# Mutating a minibinder against a PIN domain-containing protein

The target was a PIN domain-containing protein from unclassified Euryarchaeota.

Target sequence: MRAAVDASPLIYLTKIGRLDVLDQYEEILVPPEVLSEIDRGLAAGHPEALEVRRLVEKGRLRVRAARKPRAEWNLDPGEAAVLALARRAKVDEVITDDRAAIGVAKYIGLRPVSVPFLLLRERRAGRLSQRDFEAALRRLLGTGYYLSPELHARLIAAGRE

Starting minibinder sequence: NYLDREVTDEEALAMLLEMLKAEGMGGAIDDLIEYFKYFREYVKWPLTIRQVEYMFEDFKKYLKEEAEAQ

Structure prediction before any mutation:
Amino acid sequence: MRAAVDASPLIYLTKIGRLDVLDQYEEILVPPEVLSEIDRGLAAGHPEALEVRRLVEKGRLRVRAARKPRAEWNLDPGEAAVLALARRAKVDEVITDDRAAIGVAKYIGLRPVSVPFLLLRERRAGRLSQRDFEAALRRLLGTGYYLSPELHARLIAAGRE
Amino acid sequence: NYLDREVTDEEALAMLLEMLKAEGMGGAIDDLIEYFKYFREYVKWPLTIRQVEYMFEDFKKYLKEEAEAQ
């Protein structure tokens, strides 16, 4: 399975120590705009960019340019670049947590996936225990990632199924 | 590993142009230069030999994808 990934999933997965969930993909594409966004965080004292660089150096993240995104999408440059790349390269999934980007992805026929559902998929595949899945969700909340109490409870229940 | 050393932008571009020539793709020189400049506008950290090789493979896929979108 092949994916294109946005900046925020990379940051959140790094913060919770779960970049390994990306191993469910054979290939992960990242546009240069997303890497630029992550590097600006490093300059601001956020070390997550160092782990992302390591993935690029290993060839786990393949950096690929795309045609300029459609202005009519009204998205931030990184999000627009992810969707343009995802469509051009015909990936199976787009890893993004942004509601506007999710909406555009669905509109143009792409399959969006968020960080909590990557974790749930690892749990349901048996690569995470229920305990570790619940801990990862708590760590995700601790980073400032928003999960409504209802969605959080539903994710926990779905992990038990 | 000594073989995966950091390279300057000048070295990286020279490597890319040599790979392009070796594959008989001289007609894509301007596209490659534009691609490299675009990439380096956003990606500022030092490149290694391995990363330059990845960039060349990804550039070829970019050209194919652009042609298919026409």

Every structure and binding outcome described here came from computation rather than experiment.

## Step 1: K61G

Lys61, in the binder's third helix, formed a salt bridge with target Glu27 and lay against the like-charged target Arg64. With K61G, the binder was predicted to bind more loosely. The variant could not be placed reliably on the target, so its contacts were unknown. Glycine cannot form the salt bridge and tends to destabilize helices, and either effect may have mattered.

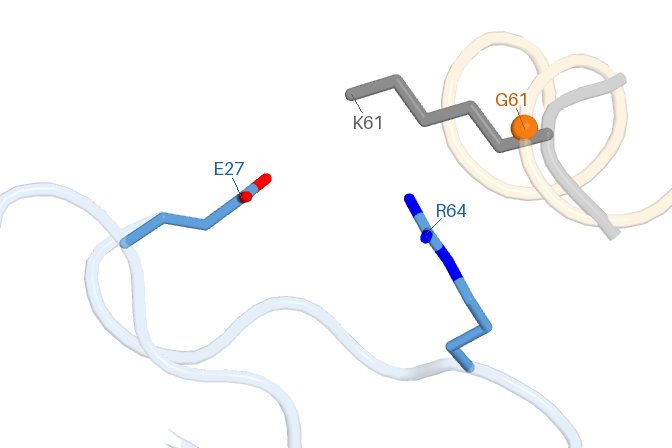
K61G is shown with target Glu27 and Arg64, with the old side chain in gray, the new one in orange and target residues in blue. Only one of the repeated predictions is pictured each time, with dashes for its possible hydrogen bonds; the text goes by what most predictions agree on, which may be fewer bonds.

## Step 2: Y62K

The neighboring binder residue, Tyr62, rested on target Ala65. Swapped into the parent sequence, Y62K severely impaired predicted binding. No dependable binding mode emerged. Lysine probably made a poor substitute because it removed a broad aromatic surface and brought positive charge to an arginine-rich part of the target.

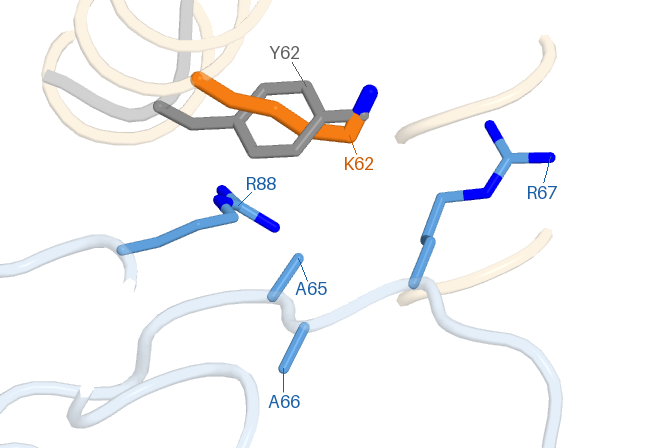
Y62K is shown with target Ala65, Ala66, Arg67 and Arg88.

## Step 3: K61E

This mutation reversed the charge of binder Lys61, the salt-bridge partner of target Glu27 and neighbor of target Arg64. In the K61E variant, the binder's modelled hold was weaker. Glu61 still touched Arg64, but the bridge was gone, as was the contact between binder Ala69 and target Arg88. Together with K61G, this suggested that pairing with Glu27 outweighed any repulsion from Arg64.

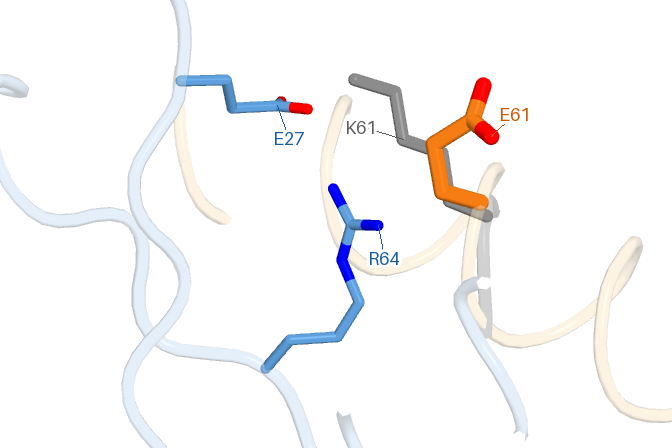
K61E is shown with target Glu27 and Arg64.

## Step 4: V43I

Val43, in the loop after the binder's second helix, sat against target Pro32 and Leu35. Against the parent sequence, V43I likely tied on predicted binding and was not kept. Ile43 met the same residues, while binder Asp58 now lay near target Glu27. The hydrophobic patch apparently accepted either branched side chain without rewarding the extra carbon.

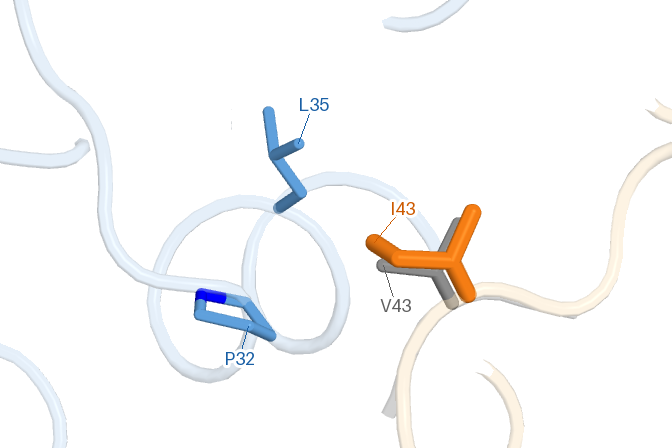
V43I is shown with target Pro32 and Leu35.

## Step 5: E65D

Glu65, late in the binder's third helix, formed a salt bridge with target Arg64 and touched target Arg88 and Ala89. E65D made the binder bind better in the prediction, and the variant became the parent sequence.

Asp65 retained only the Arg88 contact. Elsewhere, binder Tyr54 gained a backbone hydrogen bond with target Arg62, and binder Asp58 lay near the like-charged target Glu27. A small shift of the helix may have helped, but the contacts did not clearly explain the gain.

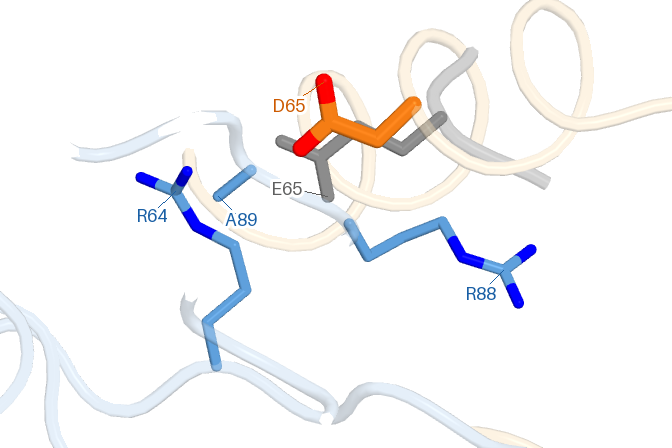
E65D is shown with target Arg64, Arg88 and Ala89.

## Step 6: V43A+E66S

Binder Val43 covered target Pro32 and Leu35, while binder Glu66, in the third helix, formed a salt bridge with target Arg88. The binder carrying V43A+E66S was predicted to underperform the parent sequence by a wide margin. Its position on the target was uncertain. Alanine offers less hydrophobic surface and serine has no charge, so either mutation, or both, could have been responsible.

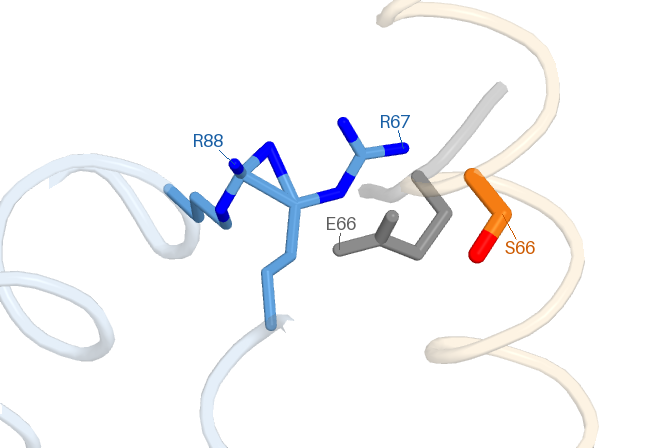
E66S is shown with target Arg67 and Arg88.

## Step 7: D58E

Asp58, in the binder's third helix, lay against target Arg62 and Arg64 and formed salt bridges with both, despite the nearby target Glu27. With D58E, the binder was predicted to bind more tightly, and this variant became the parent sequence.

Glu58 kept the bridges and also reached target Val63. Binder Tyr62 gained contact with Arg64, although binder Tyr54 lost its backbone hydrogen bond and binder Lys61 came near the like-charged Arg62. The extra methylene probably let the acid fit more closely along this target segment while preserving its charge pairing.

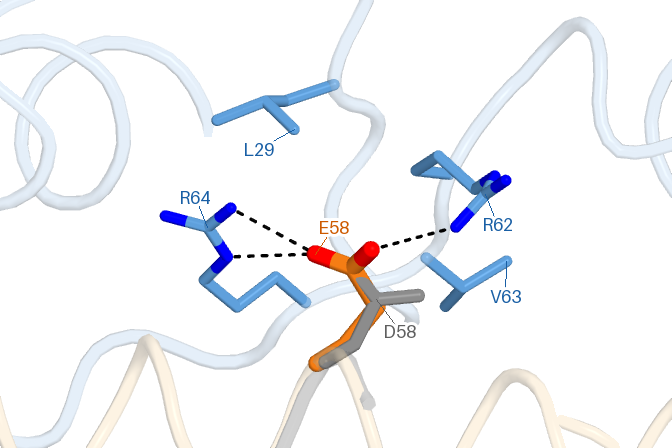
D58E is shown with target Leu29, Arg62, Val63 and Arg64.

## Step 8: F39V+D65E

Phe39, in the binder's second helix, touched target Val63. In the current parent sequence, Asp65 bridged to target Arg64 and touched target Arg88 and Ala89. Introducing F39V+D65E boosted predicted binding, and both mutations were carried forward.

Val39 only grazed target Pro32 and Val63. The restored Glu65 kept the aspartate's contacts and also lay against Arg64. Binder Tyr62 lost contact with target Ala66, and binder Glu68 lost a salt bridge to target Lys90. Neither mutation was tested alone in this background, so neither could take the credit, particularly as aspartate had been favored at position 65 earlier.

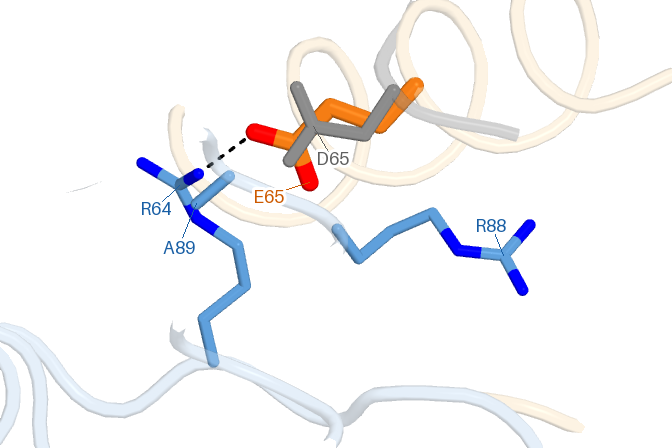
D65E is shown with target Arg64, Arg88 and Ala89.

## Step 9: Y62R

Binder Tyr62 still rested on target Ala65. In the Y62R variant, the computed hold on the target was much weaker. As with lysine, no trustworthy arrangement of the complex was found. Both results suggested that a flexible cation was ill suited to replacing the ring near target Arg64 and Arg67, though they could not separate lost packing from repulsion.

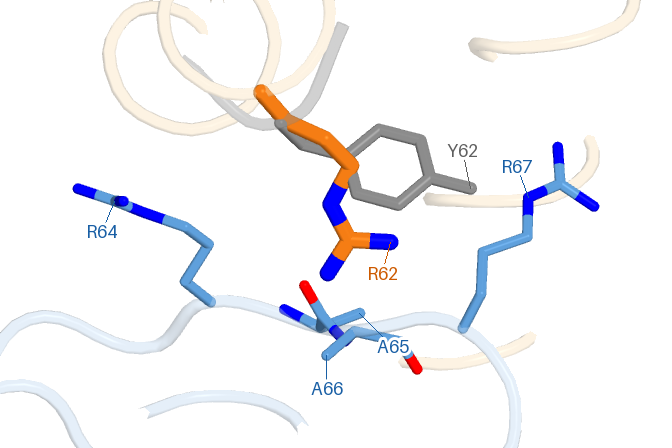
Y62R, laid onto the parent sequence's pose, is shown with target Arg64, Ala65, Ala66 and Arg67.

## Step 10: W45Y

Trp45, in the binder loop between the second and third helices, spanned target Leu35, Asp39, Arg53 and Val56. Against the parent sequence, W45Y likely lost heavily on predicted binding. Tyr45 reached only Arg53, and binder Glu65 no longer packed against target Arg64. Tyrosine's single ring seemed too small to cover the surface that the indole had buried, notably the hydrophobic Leu35 and Val56.

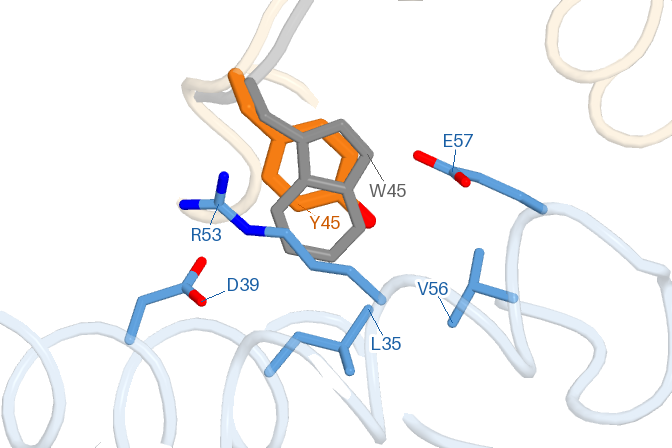
W45Y is shown with target Leu35, Asp39, Arg53, Val56 and Glu57.

## Step 11: E66M

Binder Glu66 lay against target Arg67 and formed salt bridges with it and with target Arg88. E66M made the binder bind worse in the model. Met66 touched both arginines but, being neutral, could pair with neither. Charge therefore appeared to matter more here than contact alone.

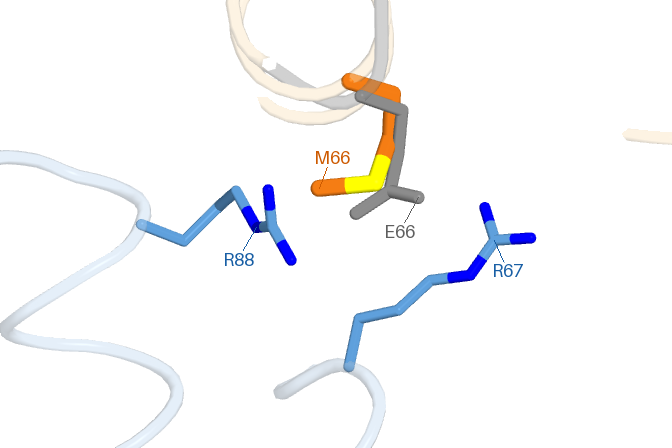
E66M is shown with target Arg67 and Arg88.

## Step 12: E65R

Binder Glu65 sat among target Arg64, Arg88 and Ala89, with a salt bridge to Arg64. The binder carrying E65R fell far short of the parent sequence in predicted binding. The variant could not be positioned with any certainty. A bulky cation between target arginines would be expected to turn attraction into repulsion, consistent with both acids having been accommodated here.

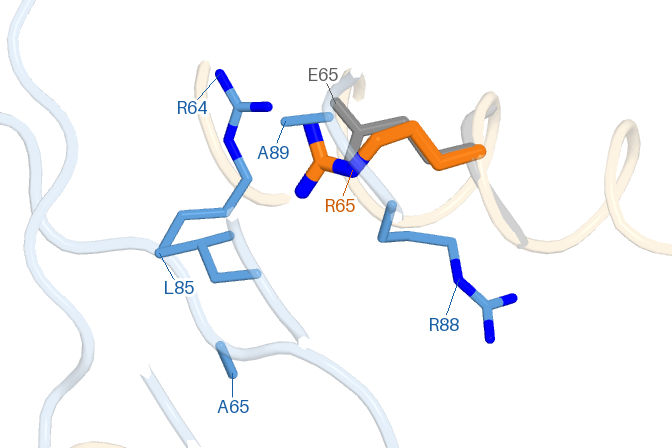
E65R, laid onto the parent sequence's pose, is shown with target Arg64, Ala65, Leu85, Arg88 and Ala89.

## Step 13: E58W

Binder Glu58 ran along target Arg62, Val63 and Arg64, bridging to both arginines. With E58W, the binder was predicted to bind far more loosely. The modelling gave no reliable complex. Tryptophan can stack on arginine, but here it removed the negative charge shared by aspartate and glutamate and may also have been too bulky.

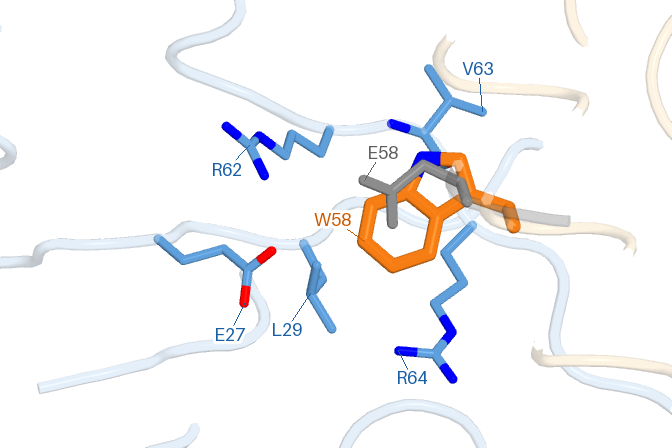
E58W is shown with target Glu27, Leu29, Arg62, Val63 and Arg64.

## Step 14: W45Y+E65D

Binder Trp45 covered target Leu35, Asp39, Arg53 and Val56, while binder Glu65 touched target Arg64, Arg88 and Ala89. Swapped into the parent sequence, W45Y+E65D impaired predicted binding.

Tyr45 again reached only Arg53. Asp65 kept the Arg64 salt bridge and the Arg88 contact, binder Tyr62 regained target Ala66, and binder Glu68 bridged to target Lys90 again. The drop was smaller than with W45Y alone, so Asp65 may have partly offset the loss of the indole.

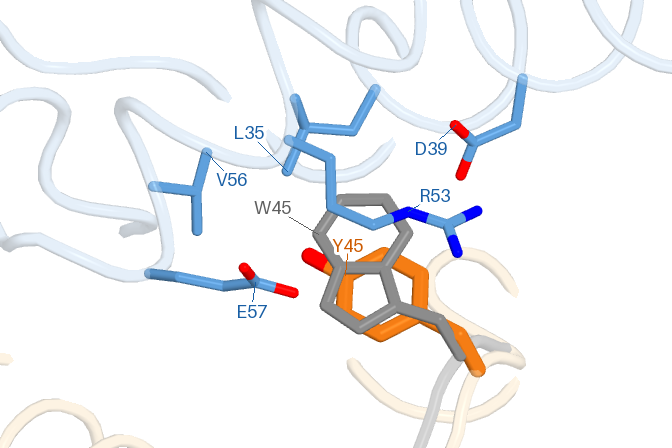
W45Y is shown with target Leu35, Asp39, Arg53, Val56 and Glu57.

## Step 15: E68Q

Glu68, near the end of the binder's third helix, had no persistent target contact in the parent sequence. In the E68Q variant, the modelled hold was essentially unchanged, and the mutation was not kept. Gln68 made no lasting contact either, so removing the charge probably had little to disturb.

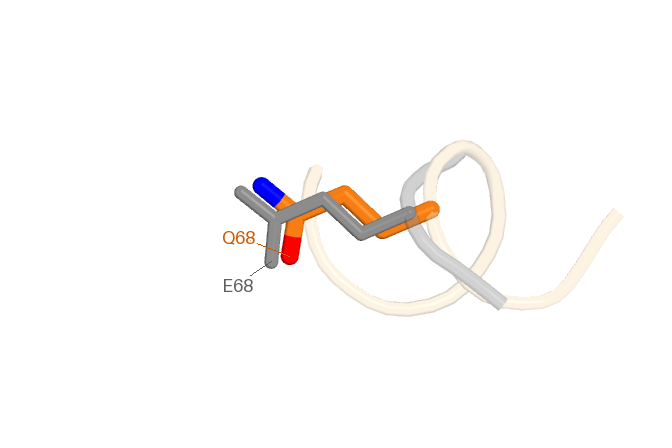
E68Q is shown with no target residue close enough to be drawn.

## Step 16: E58D+K61G

Binder Glu58 bridged to target Arg62 and Arg64 and touched target Val63, while binder Lys61 paired with target Glu27. Against the parent sequence, E58D+K61G likely lost by a large margin on predicted binding.

Asp58 kept its salt bridges but packed only against Arg62. Gly61 merely brushed Arg64 and had no bridge to Glu27. Binder Tyr54 regained its backbone hydrogen bond with Arg62. Aspartate at 58 and glycine at 61 had each been the less favored choice earlier, so both probably contributed.

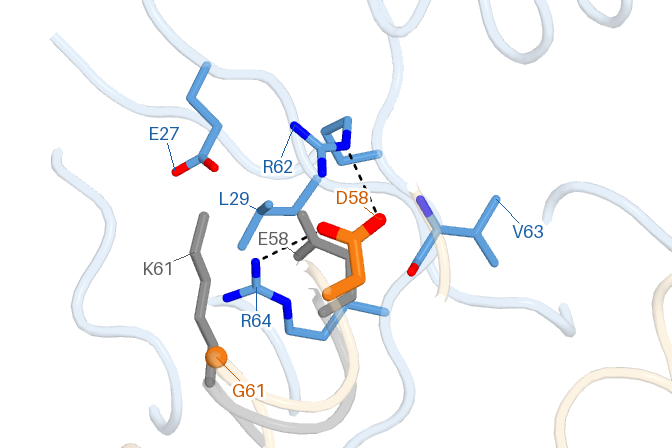
E58D+K61G is shown with target Glu27, Leu29, Arg62, Val63 and Arg64.

## Step 17: Y35H+Y54L

Tyr35, in the binder's second helix, rested on target Ala65 and hydrogen-bonded to its backbone. Tyr54, in the third helix, lay across target Lys58, Gly59 and Arg62. Y35H+Y54L made the binder bind much worse in the prediction.

His35 scarcely reached Ala65, and Leu54 met only Gly59. Binder Glu58 also lost its packing against target Arg64, and binder Ala69 lost target Arg88. Both replacements seemed to lack tyrosine's reach, but their separate effects were unknown.

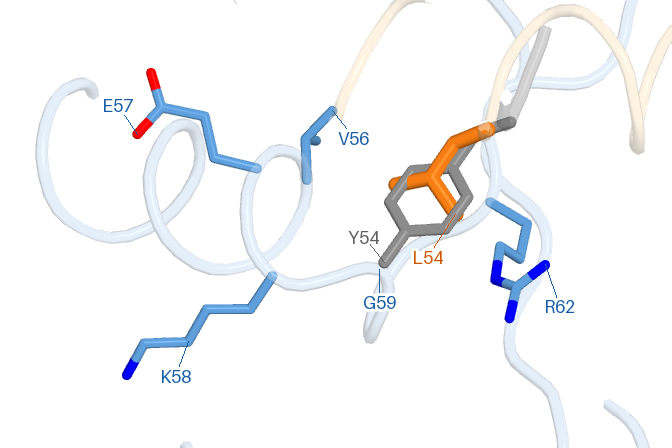
Y54L is shown with target Val56, Glu57, Lys58, Gly59 and Arg62.

## The final design

The best design came from step 8 and differed from the start by F39V+D58E, since position 65 had returned to glutamate. It was predicted to bind far better than the starting binder, and its interface was modelled with confidence.

Final sequence: NYLDREVTDEEALAMLLEMLKAEGMGGAIDDLIEYFKYVREYVKWPLTIRQVEYMFEEFKKYLKEEAEAQ

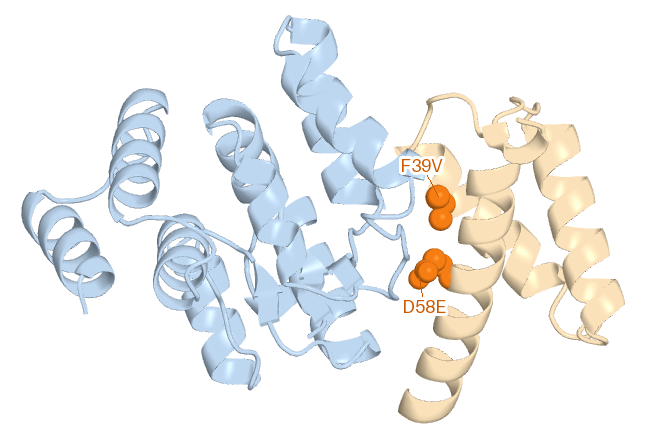
The final complex is shown with the target in pale blue, the binder in pale orange and the side chains that differ from the start as orange spheres.

## What the predictions favored

Against the target's arginines, the predictions favored acidic binder residues: glutamate at 58 for Arg62 and Arg64, glutamate or aspartate at 65 near Arg64 and Arg88, and glutamate at 66 for Arg67 and Arg88. The exception was binder position 61, where lysine paired with target Glu27.

Elsewhere they favored broad rings, above all binder Trp45 over target Leu35 and Val56, and binder Tyr62 on target Ala65. Binder Tyr35 and Tyr54 also looked worth keeping, though they were only changed together. Binder Tyr38 and Tyr42 contacted the target around Glu33 but went untested. Valine or isoleucine suited binder position 43, valine was acceptable at 39, and position 68 tolerated the loss of its charge.

The binder changes to avoid, by these predictions, were positive charge at 62 or 65, a hydrophobic replacement for the acid at 58 or 66, glycine or glutamate at 61, and a smaller ring at 45.